Designing a minibinder against holo-[acyl-carrier-protein] synthase

The target is a holo-[acyl-carrier-protein] synthase from Paenibacillaceae, an enzyme that attaches the phosphopantetheine arm to acyl carrier protein. The binder is a helical protein of 88 residues.

Target sequence: MILGVGMDLVDIDRFHKMANENEWLSERLLTDNENMAFMALTHPHRRAEWLAGRFAAKEALMKALGLALPKGIGMRDIEVLPDHWGKPVIVLSQAVHRQMNVPYVCHLSITHTATTAGAVVVVEQRMDV

Starting binder: MSDAVLTPEMIGSAEDWITIAITVIEAGDSEDDVESVFEDLDTAFAGFSADEIEALADAISARASGNERIELGIEHLRRLAARKRAEQ

Folding the sequences together gives this model.
Amino acid sequence: MILGVGMDLVDIDRFHKMANENEWLSERLLTDNENMAFMALTHPHRRAEWLAGRFAAKEALMKALGLALPKGIGMRDIEVLPDHWGKPVIVLSQAVHRQMNVPYVCHLSITHTATTAGAVVVVEQRMDV
Amino acid sequence: MSDAVLTPEMIGSAEDWITIAITVIEAGDSEDDVESVFEDLDTAFAGFSADEIEALADAISARASGNERIELGIEHLRRLAARKRAEQ
């Protein structure tokens, strides 16, 4: 059963200053593990693109959960990192997991144009846990 | 009225959402409305009562006094609280 669908689009240009001039703001957006991956990126546009994609993914997740969203969920409770195949996946914090009423799975896709980052999230109730 | 008991986690998370939203608005020359961006945040606060939202606004204001863009976010939270009261 699909619990929700969310989507977000954001201009990559909005993230150039955050990505390349002001690292304290990226720490508000990113988990420690995400920030480690971000710090390994060196090209300014790829840094901005990467941050924009993470922001879009986190917003899409928030929209997908809607009223089911636990109180007090922050940007750092939503982690988006590649799995061992390089596919970005969402991992929610233990605090969020404890507040969810049903077992669930998040499906994520991130894509980019030259100027826009986009993400879609589908949250699905797991029936066979 | 319910007691507006907020955790530091709730206050910090709300401040982070507002800070990032303001940063996104400020960094571009987009036509996006500031109000439109904060309306997308209403989902994050859907489970909060009007009293809790006012308490969030007060707590964030005490931490970020004098920041004009955070003041816009605080104003949005107070409007959301007023809307929730009107629906009751």
């Amino acid at each position: 059963m699909i619990l929700g669908v969310g989507m977000d689009l954001v201009d990559i240009d909005r993230f150039h200053k955050m990505a390349n001039e002001n690292e304290w703001l990226s720490e508000r957006l990113l988990t420690d593990n995400e920030n480690m991956a971000f710090m390994a990126l060196t090209h300014p546009h790829r840094r901005a693109e990467w941050l924009a994609g993470r922001f879009a993914a986190k917003e899409a997740l928030m929209k997908a959960l809607g009223l089911a969203l636990p109180k007090g969920i922050g940007m750092r409770d939503i982690e988006v990192l590649p799995d061992h195949w390089g596919k970005p996946v969402i991992v929610l914090s233990q605090a969020v997991h404890r507040q969810m009423n049903v077992p669930y799975v998040c499906h994520l896709s991130i894509t980019h144009t030259a100027t826009t980052a986009g993400a879609v999230v589908v949250v699905e109730q797991r029936m066979d846990v | 009225m319910s007691d507006a008991v907020l955790t530091p986690e709730m206050i910090g998370s709300a401040e982070d959402w507002i800070t990032i939203a303001i940063t996104v608005i400020e960094a571009g020359d987009s036509e996006d409305d500031v109000e439109s961006v904060f309306e997308d945040l209403d989902t994050a606060f859907a489970g909060f009562s009007a009293d809790e939202i006012e308490a969030l606004a007060d707590a964030i204001s005490a931490r970020a006094s004098g920041n004009e863009r955070i003041e816009l976010g605080i104003e949005h939270l107070r409007r959301l609280a007023a809307r929730k009261r009107a629906e009751q």

The site is a largely helical surface bordered by a loop. Its nonpolar residues, including F15, F55, M62 and M75, lie among the basic side chains of R14, R28 and K71. The starting binder lays its first helix across this surface and reaches the loop with later residues.

All structures and binding changes described here are computational predictions, not observations. Every mutation is in the binder, and each variant is compared with the parent sequence, the best design up to that point.

1. The sequence containing V24→I and T43→K is predicted to bind the target more loosely. In the parent, binder V24 rests against target R14 and F15 and hydrogen-bonds to R14 through its backbone, while T43 only grazes target M62 and L69. The variant cannot be placed reliably. Isoleucine may crowd a snug position, or lysine may be unwelcome on an already basic surface. Neither mutation is kept.

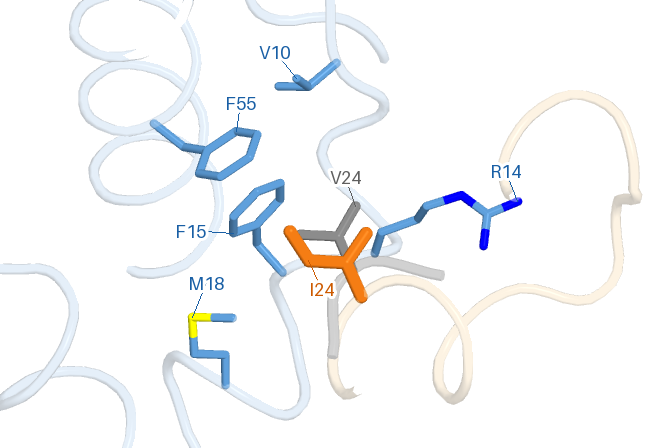
V24→I near target R14, F15, M18 and F55, with the old side chain gray, the new one orange and target residues blue. Here and below, any dashes link polar atoms that lie close in one sampled model; only those that persist from model to model count as bonds in the text.

2. The pair D16→A and T23→V appears strongly detrimental to predicted binding. Binder D16 forms a salt bridge with target R28, and T23 lies against target M18 and L25. Alanine cannot pair with arginine, and valine keeps threonine's shape but lacks its hydroxyl. Either loss could matter, and the variant's position on the target is too uncertain to tell which. The starting sequence remains the parent.

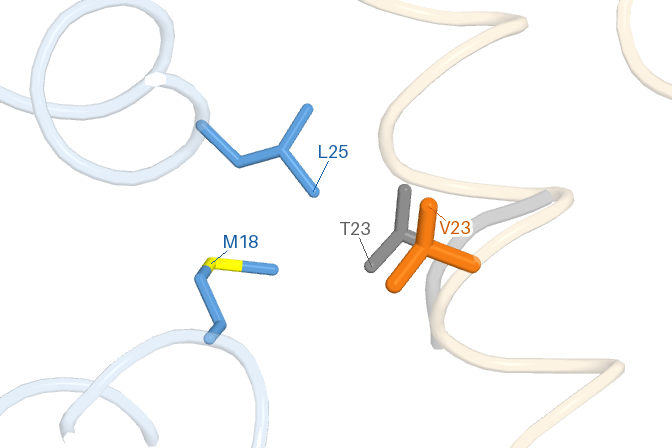
T23→V beside target M18 and L25.

3. Here is what W17→Y and A44→F do to this binder: they greatly raise its predicted affinity. Binder W17 contacts target M62, G74 and M75 and hydrogen-bonds to the I73 backbone. Tyrosine retains the methionine contacts and instead hydrogen-bonds to target E59. At position 44, alanine reaches only target M62, whereas phenylalanine also reaches L69 and I73. A well-placed hydroxyl and fuller nonpolar coverage plausibly outweigh a lost hydrogen bond from binder S13 to the target G72 backbone, though the credit cannot be divided. Both mutations enter the parent sequence.

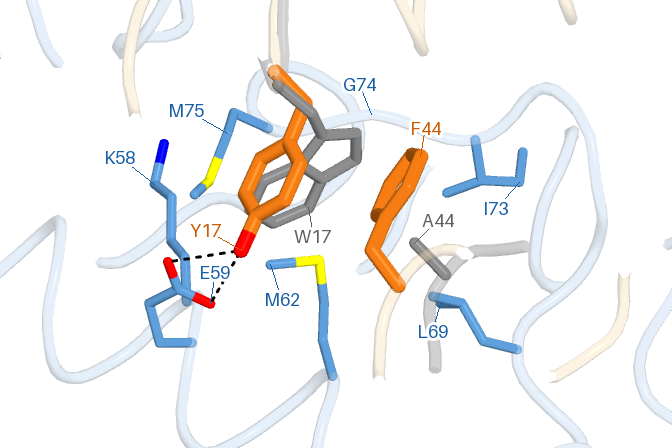
W17→Y and A44→F among target E59, M62, L69, I73 and M75.

4. Versus the parent sequence, the S13→D variant is predicted to be much the weaker binder. Binder S13 only brushes target G72, I73 and G74, yet replacing it leaves no dependable model of the complex. A likely reason is that a larger, charged group fits poorly so close to the loop's backbone carbonyls. Serine stays.

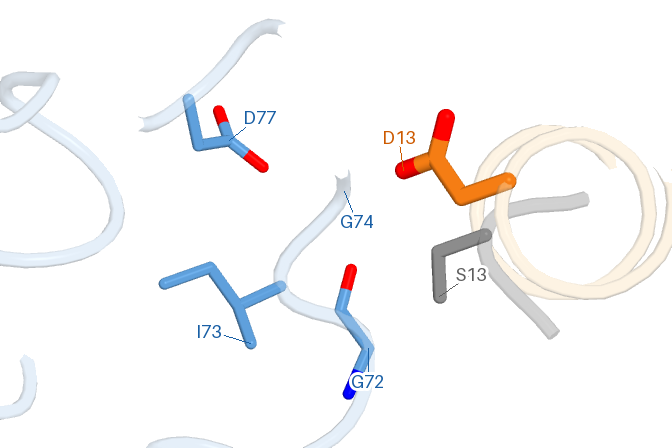
S13→D near target G72, I73, G74 and D77.

5. The sequence containing D16→N and F48→L is expected to bind far more loosely. Asparagine resembles binder D16 in size but lacks the charge for its salt bridge with target R28. Leucine removes the flat ring that binder F48 sets against target K71. The variant finds no convincing placement and is dropped. Both replacements of D16 so far suggest that its charge is useful, but each comes with a second mutation.

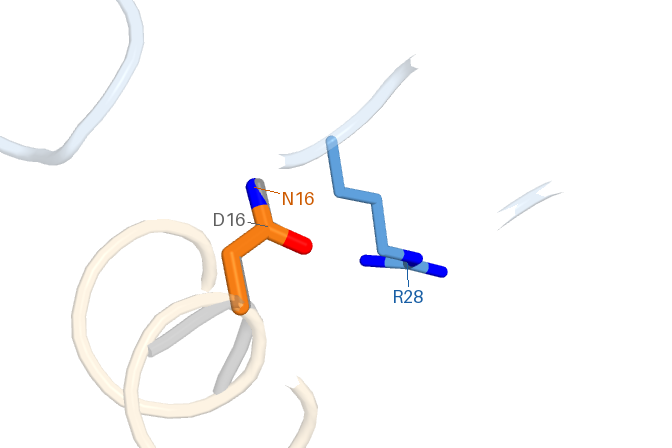
D16→N beside target R28, with the variant laid onto the earlier design's pose.

6. Together, M10→Q and G47→W appear highly detrimental to modelled binding. Glutamine preserves binder M10's contacts with target K71 and G72 and adds a hydrogen bond to the K71 backbone, while binder S13 regains its bond to target G72. Tryptophan reaches target L67, but the backbone hydrogen bond from binder G47 to target K71 disappears. Glycine may allow a loop conformation that tryptophan does not, although Q10 could also contribute. The parent is unchanged.

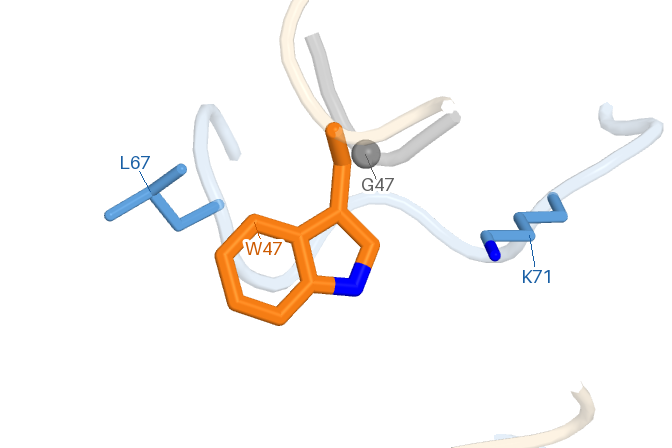
G47→W with target L67 and K71.

7. In the prediction, S13→W and G28→Q sharply lower this binder's affinity. Both original residues make only glancing contact, S13 with target G72 through G74 and G28 with target R14. No reliable complex emerges, and the variant is set aside. As with aspartate at position 13, the result is consistent with little room beside the target loop, but losing the binder's loop glycine may be costly too.

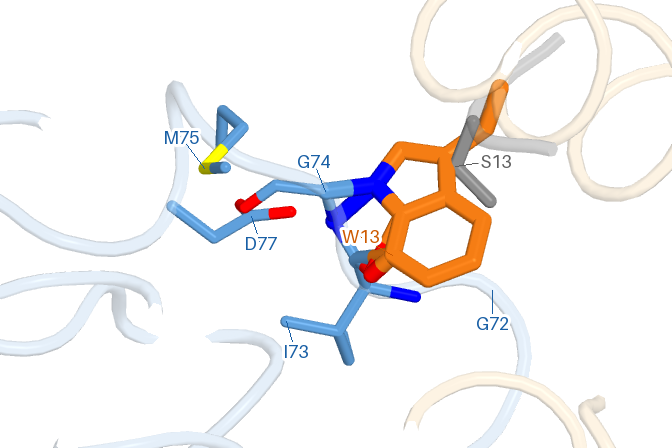
S13→W near target G72, I73, G74 and M75.

8. Versus the parent sequence, the variant with E9→M and D33→Q is computed to be about an equally good binder. Binder position 9 skims target G72 either way. Binder D33 forms a salt bridge with target R14 and hydrogen-bonds to the backbone of target D11, whose like charge is close by. Glutamine gives up both the bridge and the repulsion, bonds to the target backbone at L9 and D11, and lies against V10 and R14. Binder S13 also recovers its bond to target G72. These exchanges seem to balance, and the parent is retained.

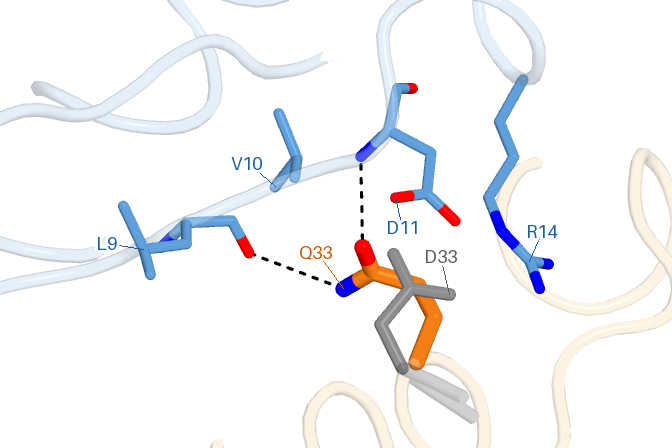
D33→Q with target L9, V10, D11 and R14.

9. The sequence containing E52→A is predicted to bind much more loosely. Binder E52, in the third helix, forms a salt bridge with target K71, whereas alanine makes no lasting contact. Because the mutation is made alone, it is good evidence that the ion pair helps hold the target loop. Glutamate stays.

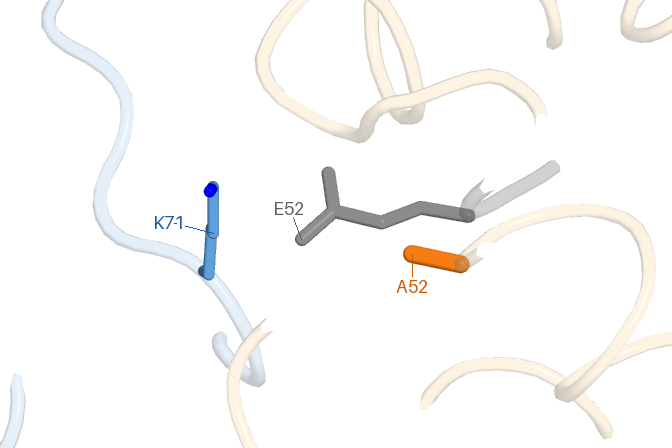
E52→A beside target K71.

10. The combination of T23→I and F48→I appears severely detrimental to predicted binding. It puts a larger, wholly nonpolar residue where binder T23 meets target M18 and L25, and removes the binder's aromatic ring from target K71. The resulting complex is too uncertain to interpret, and the variant is discarded. Each position has now changed in two weaker variants, though never alone.

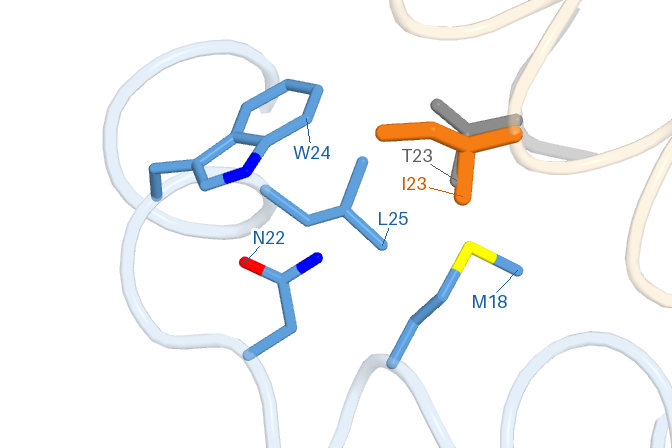
T23→I near target M18, N22, W24 and L25.

11. Here is what A27→F and S30→L do in the model: they lower affinity by a wide margin. Binder A27 sits against target R14, and the backbone of binder S30 hydrogen-bonds to the same arginine. With both enlarged, the binder has no well-defined placement. The added bulk may crowd R14 or distort the turn that follows the first helix. Neither mutation is carried forward.

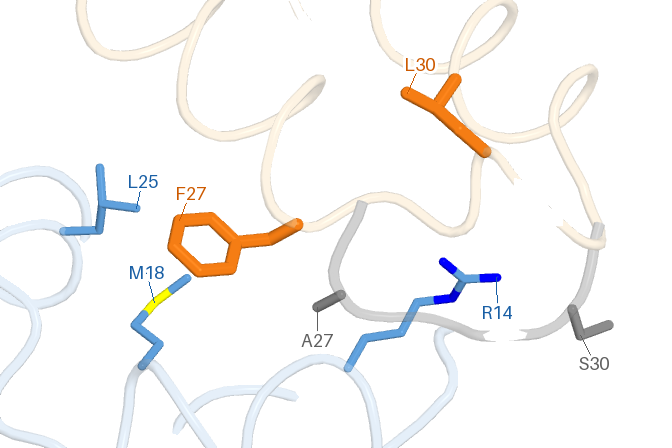
A27→F and S30→L near target R14, M18 and L25, with the variant laid onto the earlier design's pose.

12. Versus the parent sequence, the D33→L variant is predicted to be the weaker binder. Leucine still touches target R14 but forms neither the salt bridge nor the hydrogen bond to the target D11 backbone. Since the variant with glutamine holds level, hydrogen bonding may matter more here than charge itself. Aspartate is kept.

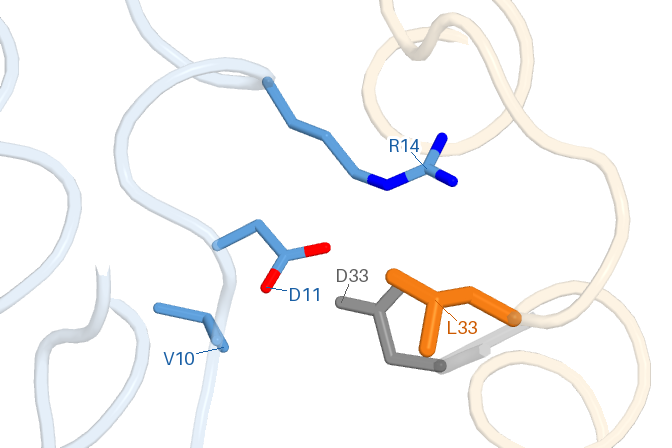
D33→L with target V10, D11 and R14.

13. The sequence containing I25→W is expected to bind the target more tightly. Binder residue 25 hydrogen-bonds to target R14 through its backbone both before and after, and the indole adds no target contact. Nearby, binder S30 loses its bond to R14, and binder D33 no longer presses against R14 or sits close to the like charge of target D11. Relief of that repulsion may help, but the contacts do not clearly explain the gain. W25 joins the parent sequence.

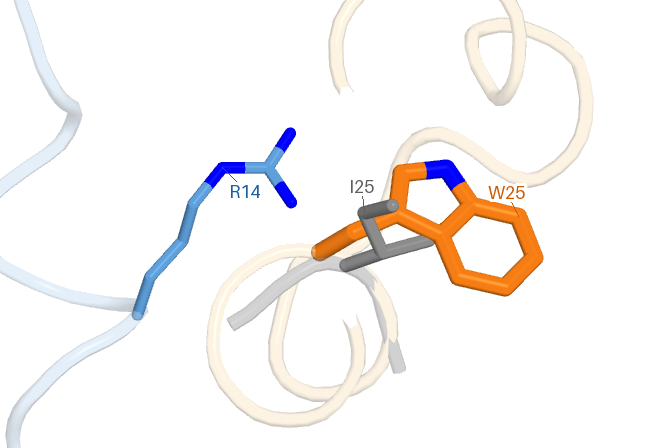
I25→W beside target R14.

14. The pair V24→S and F44→A appears very detrimental to computed binding. Serine hydrogen-bonds to target R14 and still meets F15, but loses valine's contact with target F55. Alanine only skims target M62 and L69, which phenylalanine covers. Binder W25 and A27 also lose their contacts with target R14, while binder D40 comes against target E59. Stripping nonpolar surface from two parts of the interface probably accounts for the decline. The parent stands.

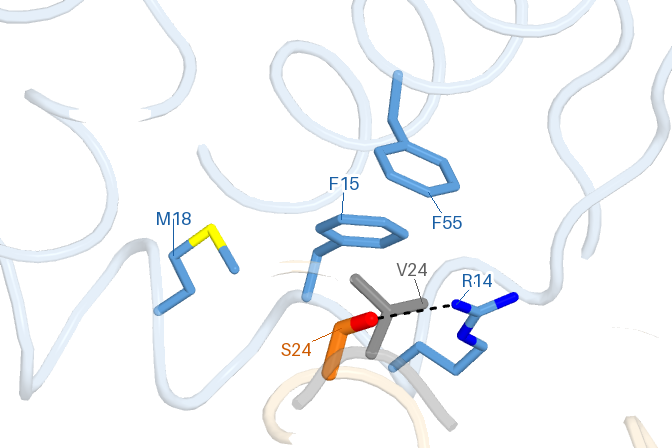
V24→S with target R14, F15, M18 and F55.

15. Here is the predicted effect of G12→E and T43→N on this binder: they raise its affinity. Asparagine keeps threonine's contact with target K63 and adds a hydrogen bond to the M62 backbone, and binder D40 gains a salt bridge with target K63. Position 12 makes no persistent target contact in either form, although replacing glycine could steady the first helix. The new polar contacts are a plausible explanation, but neither mutation is tested alone. Both are carried forward.

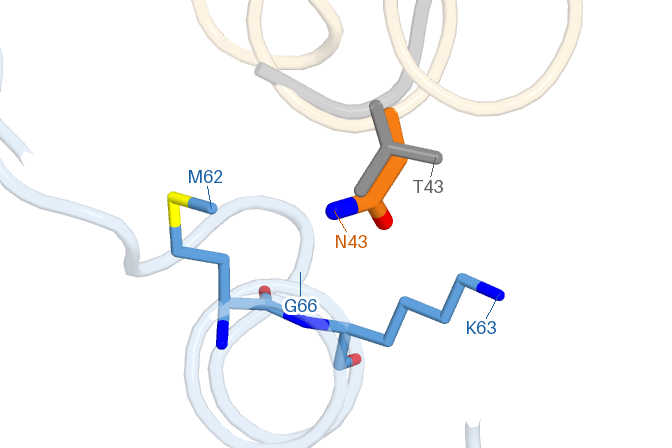
T43→N near target M62, K63 and G66.

16. Versus the parent sequence, the E31→D variant is modelled as a roughly equal binder. Neither acid engages the target from this position in the binder's second helix, so shortening the side chain leaves the interface much as it is. The mutation is not adopted.

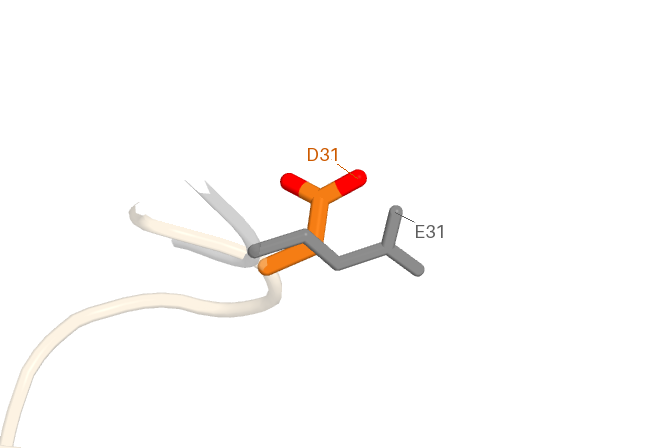
E31→D, with no target residue close enough to be drawn.

17. The sequence containing E31→D and A62→E is predicted to bind with essentially unchanged tightness. Both binder positions stay clear of the target. Binder D32 comes near the like charge of target D11, with no evident net cost. The parent sequence remains in place.

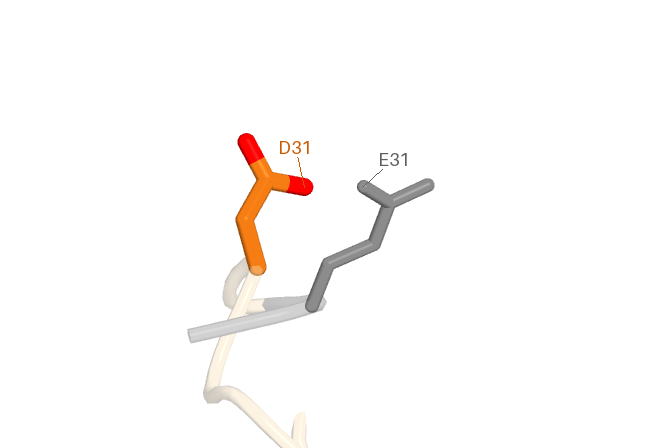
E31→D, shown without target residues because none lies close enough.

18. Together, M10→E and V37→A appear detrimental to predicted binding. Binder M10 lies against target K71. Glutamate touches K71 and G72 but forms no salt bridge, and position 37 is out of contact before and after. The contacts leave the decline unexplained. Methionine may suit the lysine's hydrocarbon stem better, or valine may support the binder's own fold. The variant is not kept.

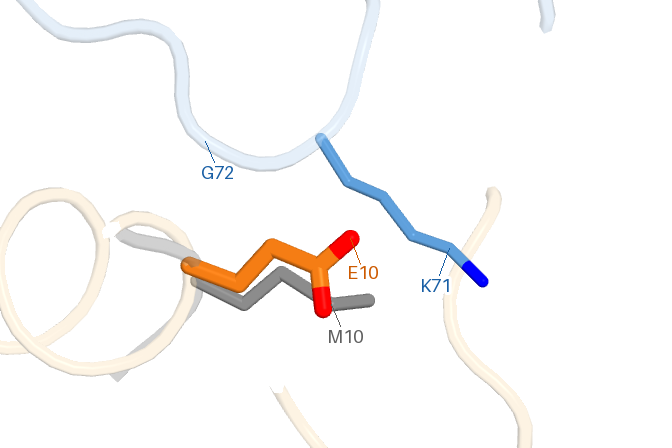
M10→E beside target K71 and G72.

The best design overall is variant 15, which carries G12→E, W17→Y, I25→W, T43→N and A44→F. Its interface is modelled with confidence, and it is predicted to bind far better than the starting sequence.

Final binder: MSDAVLTPEMIESAEDYITIAITVWEAGDSEDDVESVFEDLDNFFAGFSADEIEALADAISARASGNERIELGIEHLRRLAARKRAEQ

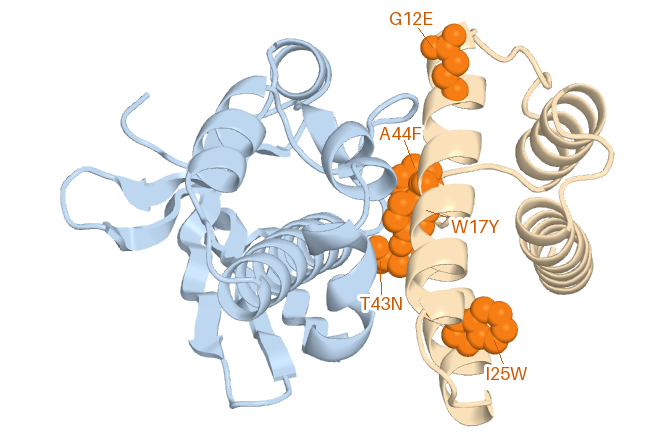
The whole final complex, with the target pale blue, the binder pale orange and side chains that differ from the start as orange spheres.

The predictions favor a nonpolar center with well-placed polar groups around it. Binder Y17 and F44, introduced together, cover target M62, M75 and L69, with the tyrosine also hydrogen-bonding to E59. Binder I20 and V24 meet target F55, with V24 reaching F15 as well. Variants that enlarge or shrink V24 both fare worse, though each carries another mutation.

The target's basic residues organize the edges. Target K71 is best served by an acid at binder position 52, accompanied by F48, the G47 backbone and M10. Around target R14, the predictions favor a small residue at binder position 27, a hydrogen-bonding side chain at 33, and tryptophan over isoleucine at 25. Binder N43 and D40 supply polar partners for the target M62 backbone and K63.

The clearest things to avoid, each tested alone, are aspartate in place of the small S13, leucine at 33 and loss of the E52 carboxylate. Paired mutations also counsel keeping D16, T23, F48 and the loop glycines at 28 and 47, with less certainty about each. Binder positions 31 and 62, away from the interface, accept the acidic replacements tried with little predicted effect.